Engineer: We have a nanobody designed against a STAS domain-containing protein from Amycolatopsis magusensis.

Target: MDATPPLLTVASRLLGDTVRLISVCGEVDVTTGPQLDSALAQAWTPPSPCALLVDLGNTTFFGSSGLRCLLTADHEARTHGATFGVCNPSRPALRALKAAALDGVFPLYTTTSAALAHHTP

Starting design: QVQLVESGGGVVQAGGSLRLSCAASGSIPSILRMAWYRQAPGNVRRLVAAIAVYYDTSNYEDSVRGRFTISRDNAENTVSLQMNSLKPEDTAIYYCNVITFDVEAATSSTSWGQGTQVTVSS

Modelled complex:
Amino acid sequence: MDATPPLLTVASRLLGDTVRLISVCGEVDVTTGPQLDSALAQAWTPPSPCALLVDLGNTTFFGSSGLRCLLTADHEARTHGATFGVCNPSRPALRALKAAALDGVFPLYTTTSAALAHHTP
Amino acid sequence: QVQLVESGGGVVQAGGSLRLSCAASGSIPSILRMAWYRQAPGNVRRLVAAIAVYYDTSNYEDSVRGRFTISRDNAENTVSLQMNSLKPEDTAIYYCNVITFDVEAATSSTSWGQGTQVTVSS
């Protein structure tokens, strides 16, 4: 029997060498925020994508540390001439994004398939 | 600190048009979003229109969609609101709003203008 599952799991996929999809599962808080930051920073490892998408559908907690991670990732995308977006936000993530008015700062998609269709012509 | 100066308010008859302008100045970190809010007497301040600067995408409150247009003018750090087909219920104080991001501090902040009065008479 395995021990307690990790508080945060972050997976990265590069789709067609153009879109980096980061899938976030679990709790994003002050303790786990550095793990998410590291995964987002590594998204630019060659081959560099033209879009970075973050799927928050499996987040169970999303606090101010998560918002700072997303803001930093949006800024980093701009330095690479790329786009940034959030897709499929869980209820906690959506609530946090709206409370900070970040749903008006970078693209927010209700589903991951909608986000991918927008970035894969 | 970002300073915001609105202009273009005034009195206009119903059906008329006004164009509001807002210039951001001072120590300006990265501007993420520019917006217009309005507040009618006895009501809370509500979003009218916003533009995400990097992505150049706009959104509008339902009651102004098709009548108002938010845009950035050719000068950076300036946002405008073209208001057409004005109605008496558009009467309010209009406020410019900006969200900025300080890269080194990794923090966002919100700045507000002092407001400009728009009055639409029947």
């Amino acid at each position: 029997m395995d021990a307690t599952p990790p508080l945060l799991t972050v997976a990265s996929r590069l789709l067609g060498d153009t879109v980096r999809l980061i899938s976030v599962c679990g709790e994003v808080d002050v303790t786990t925020g550095p793990q998410l930051d590291s995964a987002l920073a590594q998204a630019w490892t060659p081959p560099s994508p033209c879009a970075l998408l973050v799927d928050l559908g499996n987040t169970t907690f999303f606090g101010s540390s998560g918002l700072r991670c997303l803001l930093t990732a949006d800024h980093e995308a701009r330095t690479h001439g790329a786009t940034f977006g959030v897709c499929n936000p869980s209820r906690p993530a959506l609530r946090a994004l709206k409370a900070a008015a970040l749903d008006g700062v970078f693209p927010l998609y209700t589903t991951t398939s909608a986000a991918l269709a927008h970035h894969t012509p | 600190q970002v300073q915001l100066v609105e202009s273009g308010g005034g009195v206009v008859q119903a059906g008329g048009s006004l164009r509001l302008s807002c210039a951001a100045s001072g120590s300006i970190p990265s501007i993420l979003r520019m917006a217009w809010y309005r507040q009618a007497p006895g009501n809370v301040r509500r979003l009218v229109a916003a533009i995400a600067v990097y992505y150049d995408t706009s959104n509008y409150e339902d009651s102004v969609r098709g009548r108002f247009t938010i845009s950035r003018d050719n000068a950076e750090n300036t946002v405008s609101l073209q208001m057409n087909s004005l109605k008496p219920e558009d009467t309010a104080i209009y406020y410019c709003n900006v969200i900025t991001f300080d890269v080194e501090a990794a923090t966002s902040s919100t700045s507000w203008g002092q407001g400009t009065q728009v009055t639409v008479s029947s």

How does it sit?

Analyst: All structures and outcomes here are model predictions, not experimental results. Numbering is sequential along each chain, with no antibody scheme.

In CDR1, Ser30 hydrogen-bonds to target Arg78, while Leu32 and Arg33 rest on the target loop at Val105 and Gly104. In CDR2, Tyr54 lies against target Arg78 and hydrogen-bonds to the backbone of target Ala82. Binder Tyr55 meets target Thr83, Phe106 and Pro107, with hydrogen bonds to target Asp74 and the Phe84 backbone. In CDR3, Ile99 touches target Val105, Phe101 covers Leu71 and His75 on a target helix, and binder Val103 also meets that histidine.

Engineer: What does S108D do in CDR3?

Analyst: The predicted effect is strongly negative. Binder Ser108 only grazes target Leu71, yet with aspartate there is no reliable binding pose. A charge beside that hydrophobic side chain may be costly, or the loop may depend on serine.

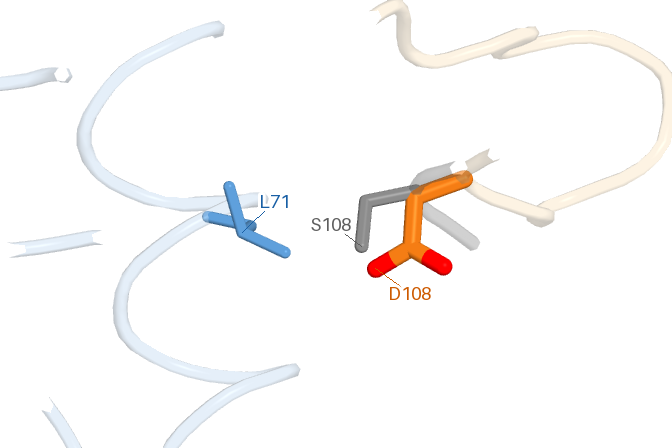
S108D overlaid on the earlier pose, with the old side chain gray, the new one orange and target Leu71 blue. Each close-up shows one of several predicted models, with close polar atoms joined by dashes; the description keeps to bonds found in a majority of the models.

Engineer: And Y55W, in CDR2?

Analyst: That has a large negative predicted effect. Tyrosine hydrogen-bonds to target Asp74 and the Phe84 backbone, whereas the tryptophan variant cannot be placed with confidence. The larger ring lacks the hydroxyl and probably fits that site poorly.

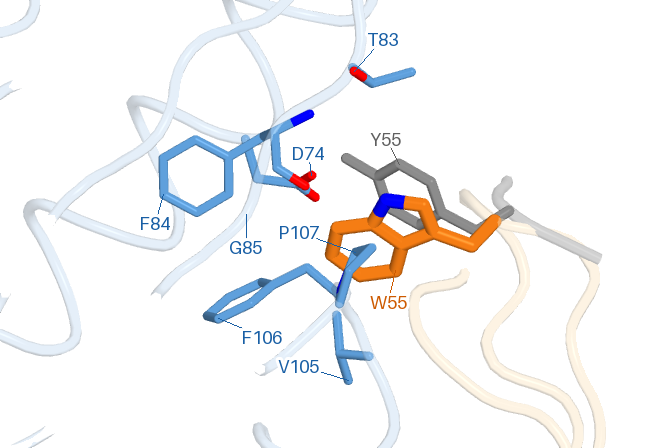
Y55W overlaid on the earlier pose, near target Asp74, Phe84 and Pro107.

Engineer: What about F101Y in CDR3?

Analyst: The predicted effect is neutral, so the starting design remains the reference, the best so far. Either ring lies against target Leu71 and His75, and the added hydroxyl appears to be tolerated without contributing.

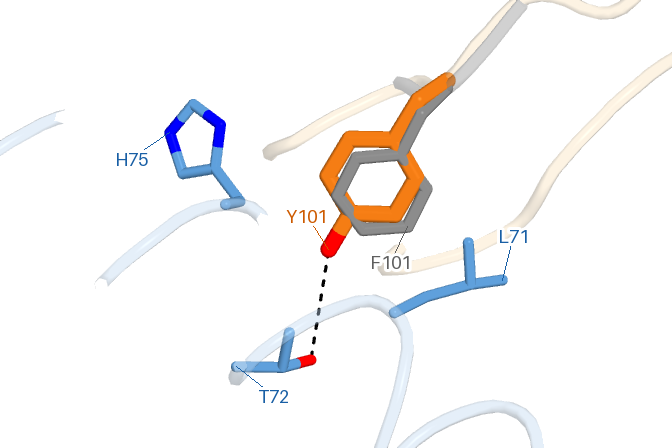
F101Y beside target Leu71, Thr72 and His75.

Engineer: How does F101I compare with the reference?

Analyst: Its predicted effect is sharply negative, with no dependable pose. Isoleucine is still hydrophobic, but its shorter, branched shape probably cannot replace a flat ring across target Leu71 and His75.

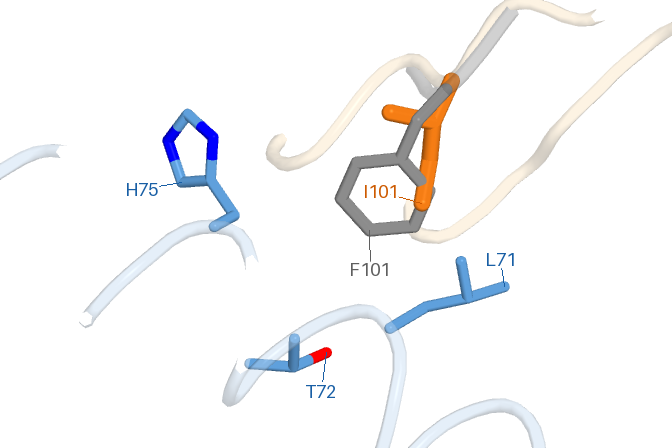
F101I superimposed on the earlier pose, with target Leu71, Thr72 and His75.

Engineer: What happens with I99M, also in CDR3?

Analyst: The predicted effect is positive, and this becomes the reference. Isoleucine meets target Val105, while methionine also reaches target Ala101 and Leu102. Its longer, flexible chain seems to follow this nonpolar loop better. Binder Arg33 gains contact with target Val105 too.

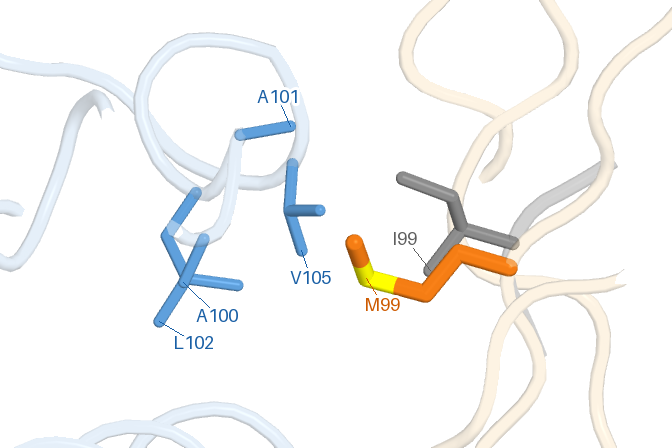
I99M among target Ala100, Ala101, Leu102 and Val105.

Engineer: And M99K at that same position?

Analyst: Strongly negative, in the prediction. Methionine nestles against target Ala101, Leu102 and Val105, but lysine leaves the placement uncertain. It has similar reach, so the likely problem is burying a charge among nonpolar side chains.

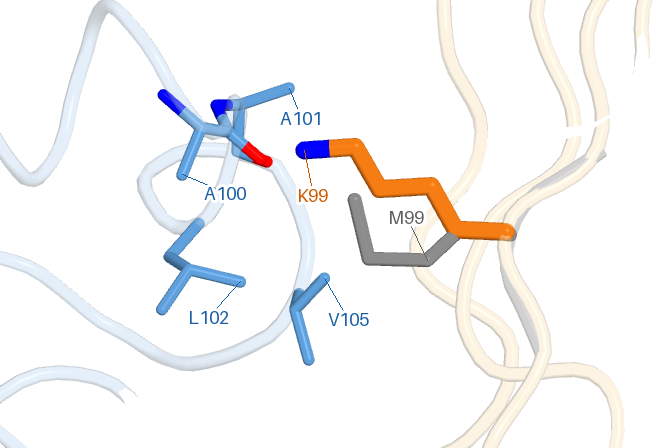
M99K overlaid on the earlier pose, near target Ala101, Leu102 and Val105.

Engineer: How does A52W fare in CDR2?

Analyst: The predicted effect is heavily negative. Binder Ala52 sits against target Val105, and no convincing pose emerges with tryptophan. A space suited to a methyl group probably cannot hold an indole.

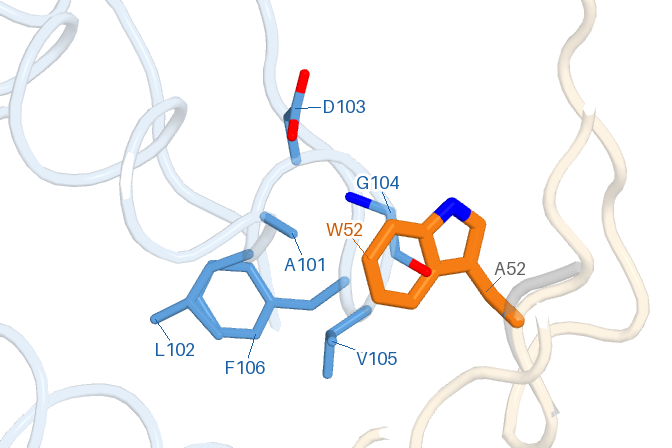
A52W set on the earlier pose, beside target residues Ala101 through Phe106.

Engineer: What does R33K do in CDR1?

Analyst: It comes out about neutral in the prediction, so the reference keeps arginine. Lysine still touches target Gly104 and Val105, and trades packing against target Ala101 for a hydrogen bond to its backbone. Meanwhile, binder Met99 loses target Val105. The gains and losses may cancel.

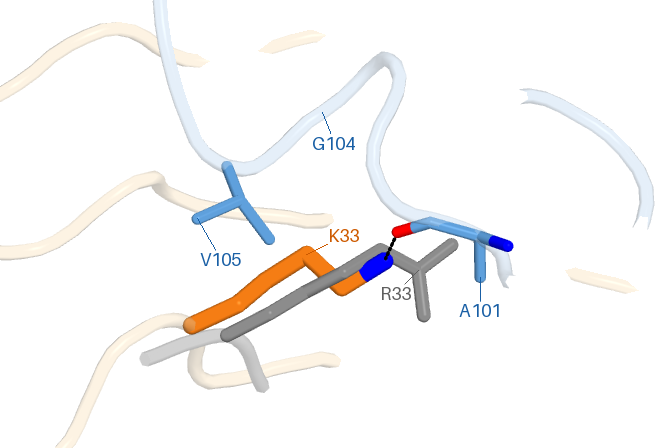
R33K with target Ala101, Gly104 and Val105.

Engineer: What about D56P in CDR2?

Analyst: This change has a positive predicted effect and joins Met99 in the reference. Neither aspartate nor proline touches the target consistently, so contacts do not explain it. Proline restricts the backbone and might steady the loop carrying binder Tyr54 and Tyr55.

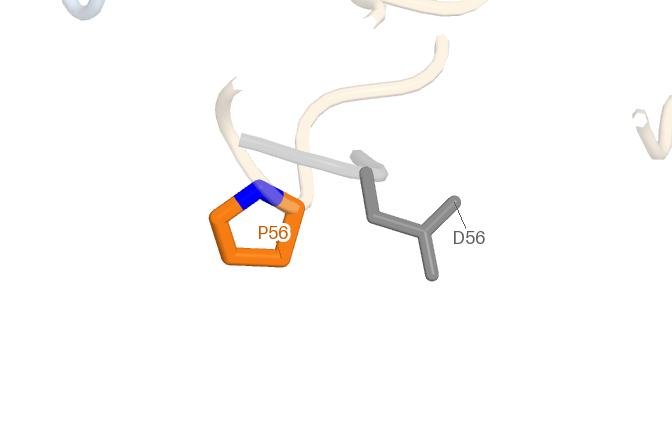
D56P, with no target residue near enough to be drawn.

Engineer: And Y54Q in the same loop?

Analyst: The predicted effect is strongly negative. Glutamine still lies against target Arg78, as tyrosine does. However, binder Arg33 loses target Ala101 and Gly104, and binder Tyr55 loses target Thr83. An aromatic ring against arginine may help position the wider interface.

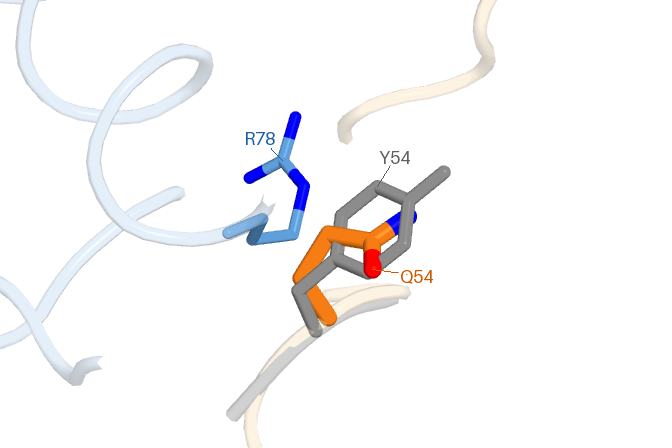
Y54Q beside target Arg78.

Engineer: How does the Y55N trial turn out?

Analyst: Its predicted effect is large and negative, leaving no trustworthy pose. Asparagine can hydrogen-bond, but is probably too short to reach target Asp74 while covering target Thr83, Phe106 and Pro107 as tyrosine does.

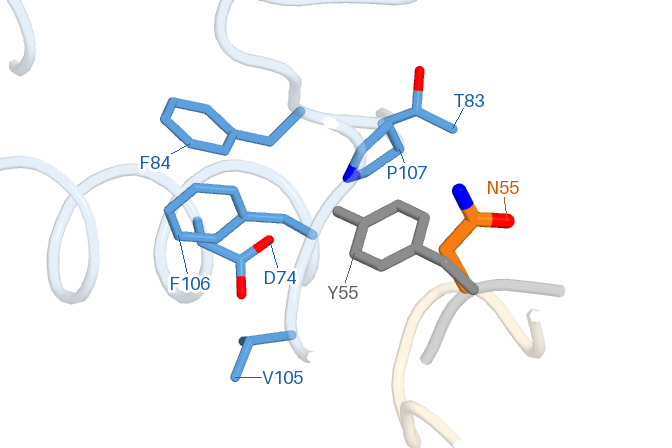
Y55N overlaid on the earlier pose, with target Asp74, Thr83, Phe106 and Pro107.

Engineer: What does F101L do in CDR3?

Analyst: The predicted effect is sharply negative. In this reference, phenylalanine spans target Leu71, Thr72 and His75, while the leucine variant has no secure placement. Together with the isoleucine and tyrosine trials, that suggests this helix favors an aromatic face.

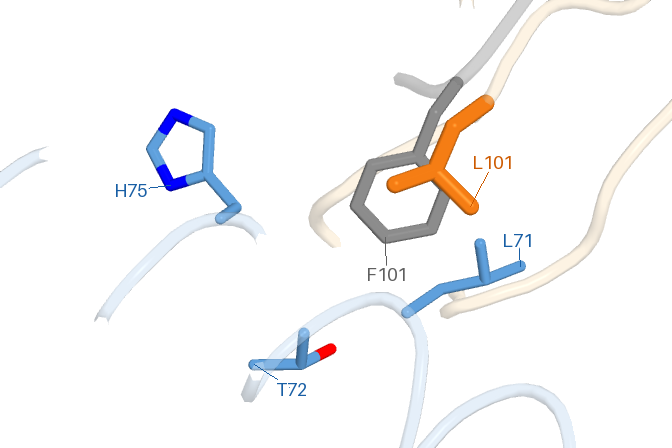
F101L superimposed on the earlier pose, near target Leu71, Thr72 and His75.

Engineer: And Y55G in CDR2?

Analyst: The prediction shows a strongly negative effect, without a reliable pose. Glycine removes the side chain that meets target Asp74, Phe106 and Pro107, and may also loosen the binder loop.

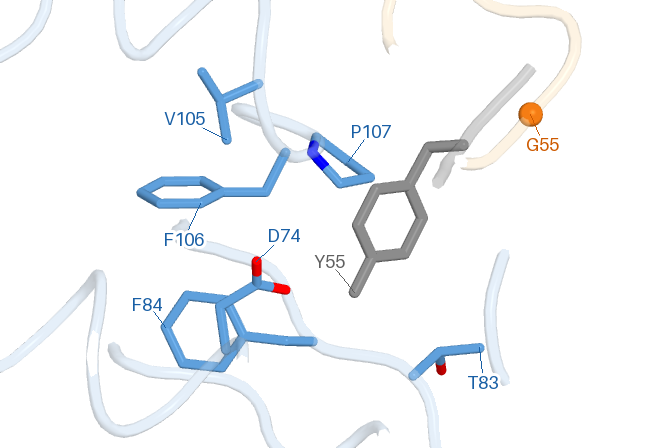
Y55G set on the earlier pose, among target Asp74, Phe106 and Pro107.

Engineer: What about R33L in CDR1?

Analyst: Here the predicted effect is negative. Leucine keeps target Gly104 and Val105 but loses target Ala101, and binder Tyr55 loses target Thr83. Arginine and lysine both reach that alanine, so length and a positively charged tip may matter.

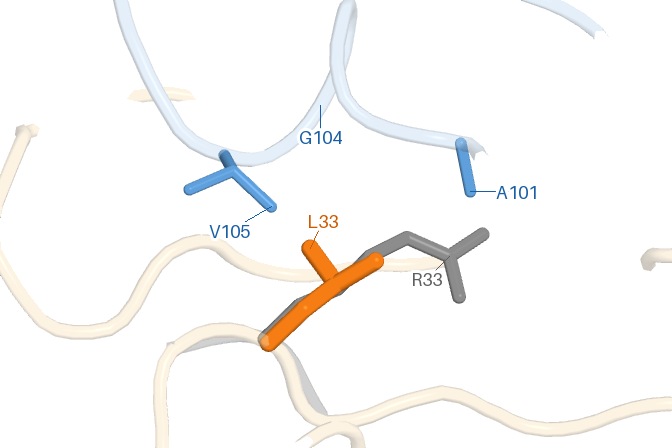
R33L beside target Ala101, Gly104 and Val105.

Engineer: How does Y55I fare in CDR2?

Analyst: The predicted effect is heavily negative, and the pose becomes uncertain. Isoleucine offers nonpolar bulk for target Phe106 and Pro107, but no hydroxyl for target Asp74. Taken together, the replacements suggest that this site needs tyrosine's combination of shape and hydrogen bonding.

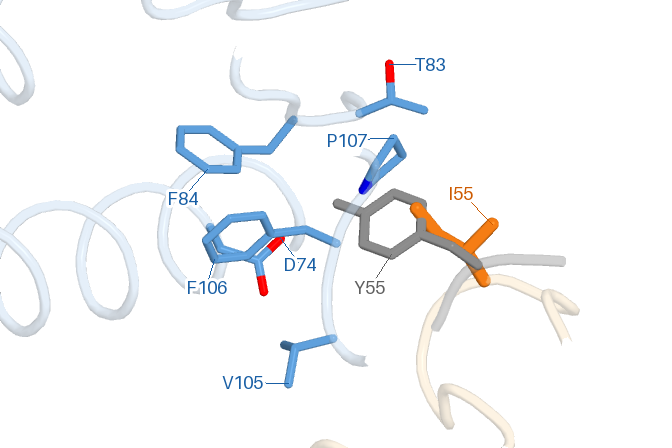
Y55I overlaid on the earlier pose, near target Asp74, Phe106 and Pro107.

Engineer: What happens with S108G in CDR3?

Analyst: It has a large negative predicted effect, with no dependable pose. Serine's glancing contact with target Leu71 hardly explains that. Since glycine and aspartate both fare poorly, charge alone cannot be the reason, and serine may support the loop's shape.

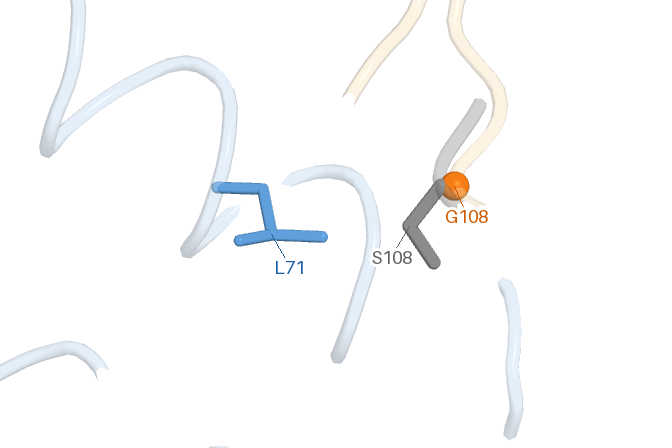
S108G superimposed on the earlier pose, beside target Leu71.

Engineer: And T57V in CDR2?

Analyst: The predicted effect is positive, so valine enters the reference. Threonine only brushes target Asp103, whereas valine settles against target Gly104 and Pro107. Binder Tyr55 also gains packing against target Asp74. Replacing a hydroxyl with a methyl likely suits this nonpolar patch while adding little bulk.

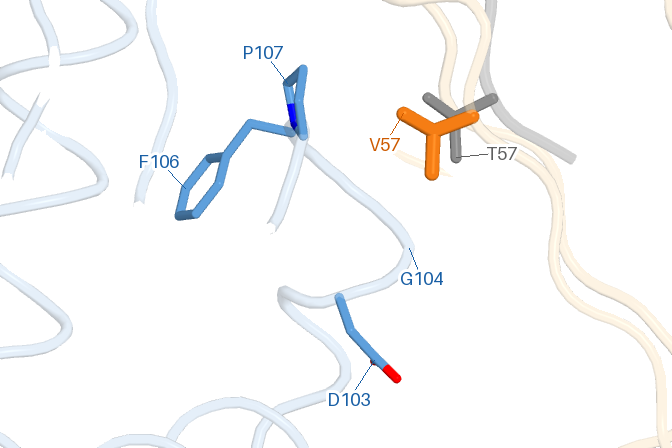
T57V with target Asp103, Gly104, Phe106 and Pro107.

Engineer: Which design is best overall?

Analyst: The one carrying I99M, D56P and T57V. Against the start, their combined predicted effect is strongly positive, and the interface is modelled with confidence.

Final design: QVQLVESGGGVVQAGGSLRLSCAASGSIPSILRMAWYRQAPGNVRRLVAAIAVYYPVSNYEDSVRGRFTISRDNAENTVSLQMNSLKPEDTAIYYCNVMTFDVEAATSSTSWGQGTQVTVSS

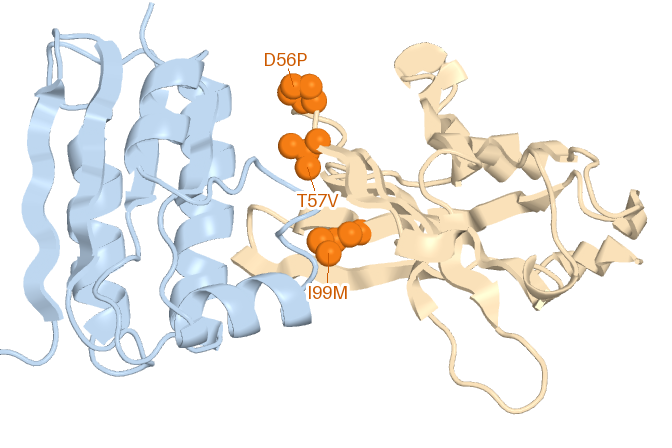
The whole final complex, with the target pale blue, the binder pale orange and the side chains changed from the start as orange spheres.

Engineer: What does this target want from a binder?

Analyst: The predictions favor aromatic side chains along the target helix and beside it: binder Tyr54 against target Arg78, binder Tyr55 linking target Asp74 with Thr83, Phe106 and Pro107, and phenylalanine or tyrosine at binder position 101 over target Leu71 and His75.

Along the target loop from Ala101 to Pro107, they favor nonpolar binder residues of suitable size: flexible methionine at 99, compact valine at 57 and small alanine at 52, accompanied by arginine or lysine at 33. They also favor binder Pro56 and Ser108, possibly for loop shape.

They argue against putting a charge at binder position 99, a bulky ring at 52, leucine at 33, or aspartate or glycine at 108. They likewise disfavor giving up the rings at 54, 55 and 101, and at 55 even tryptophan is a poor substitute for tyrosine.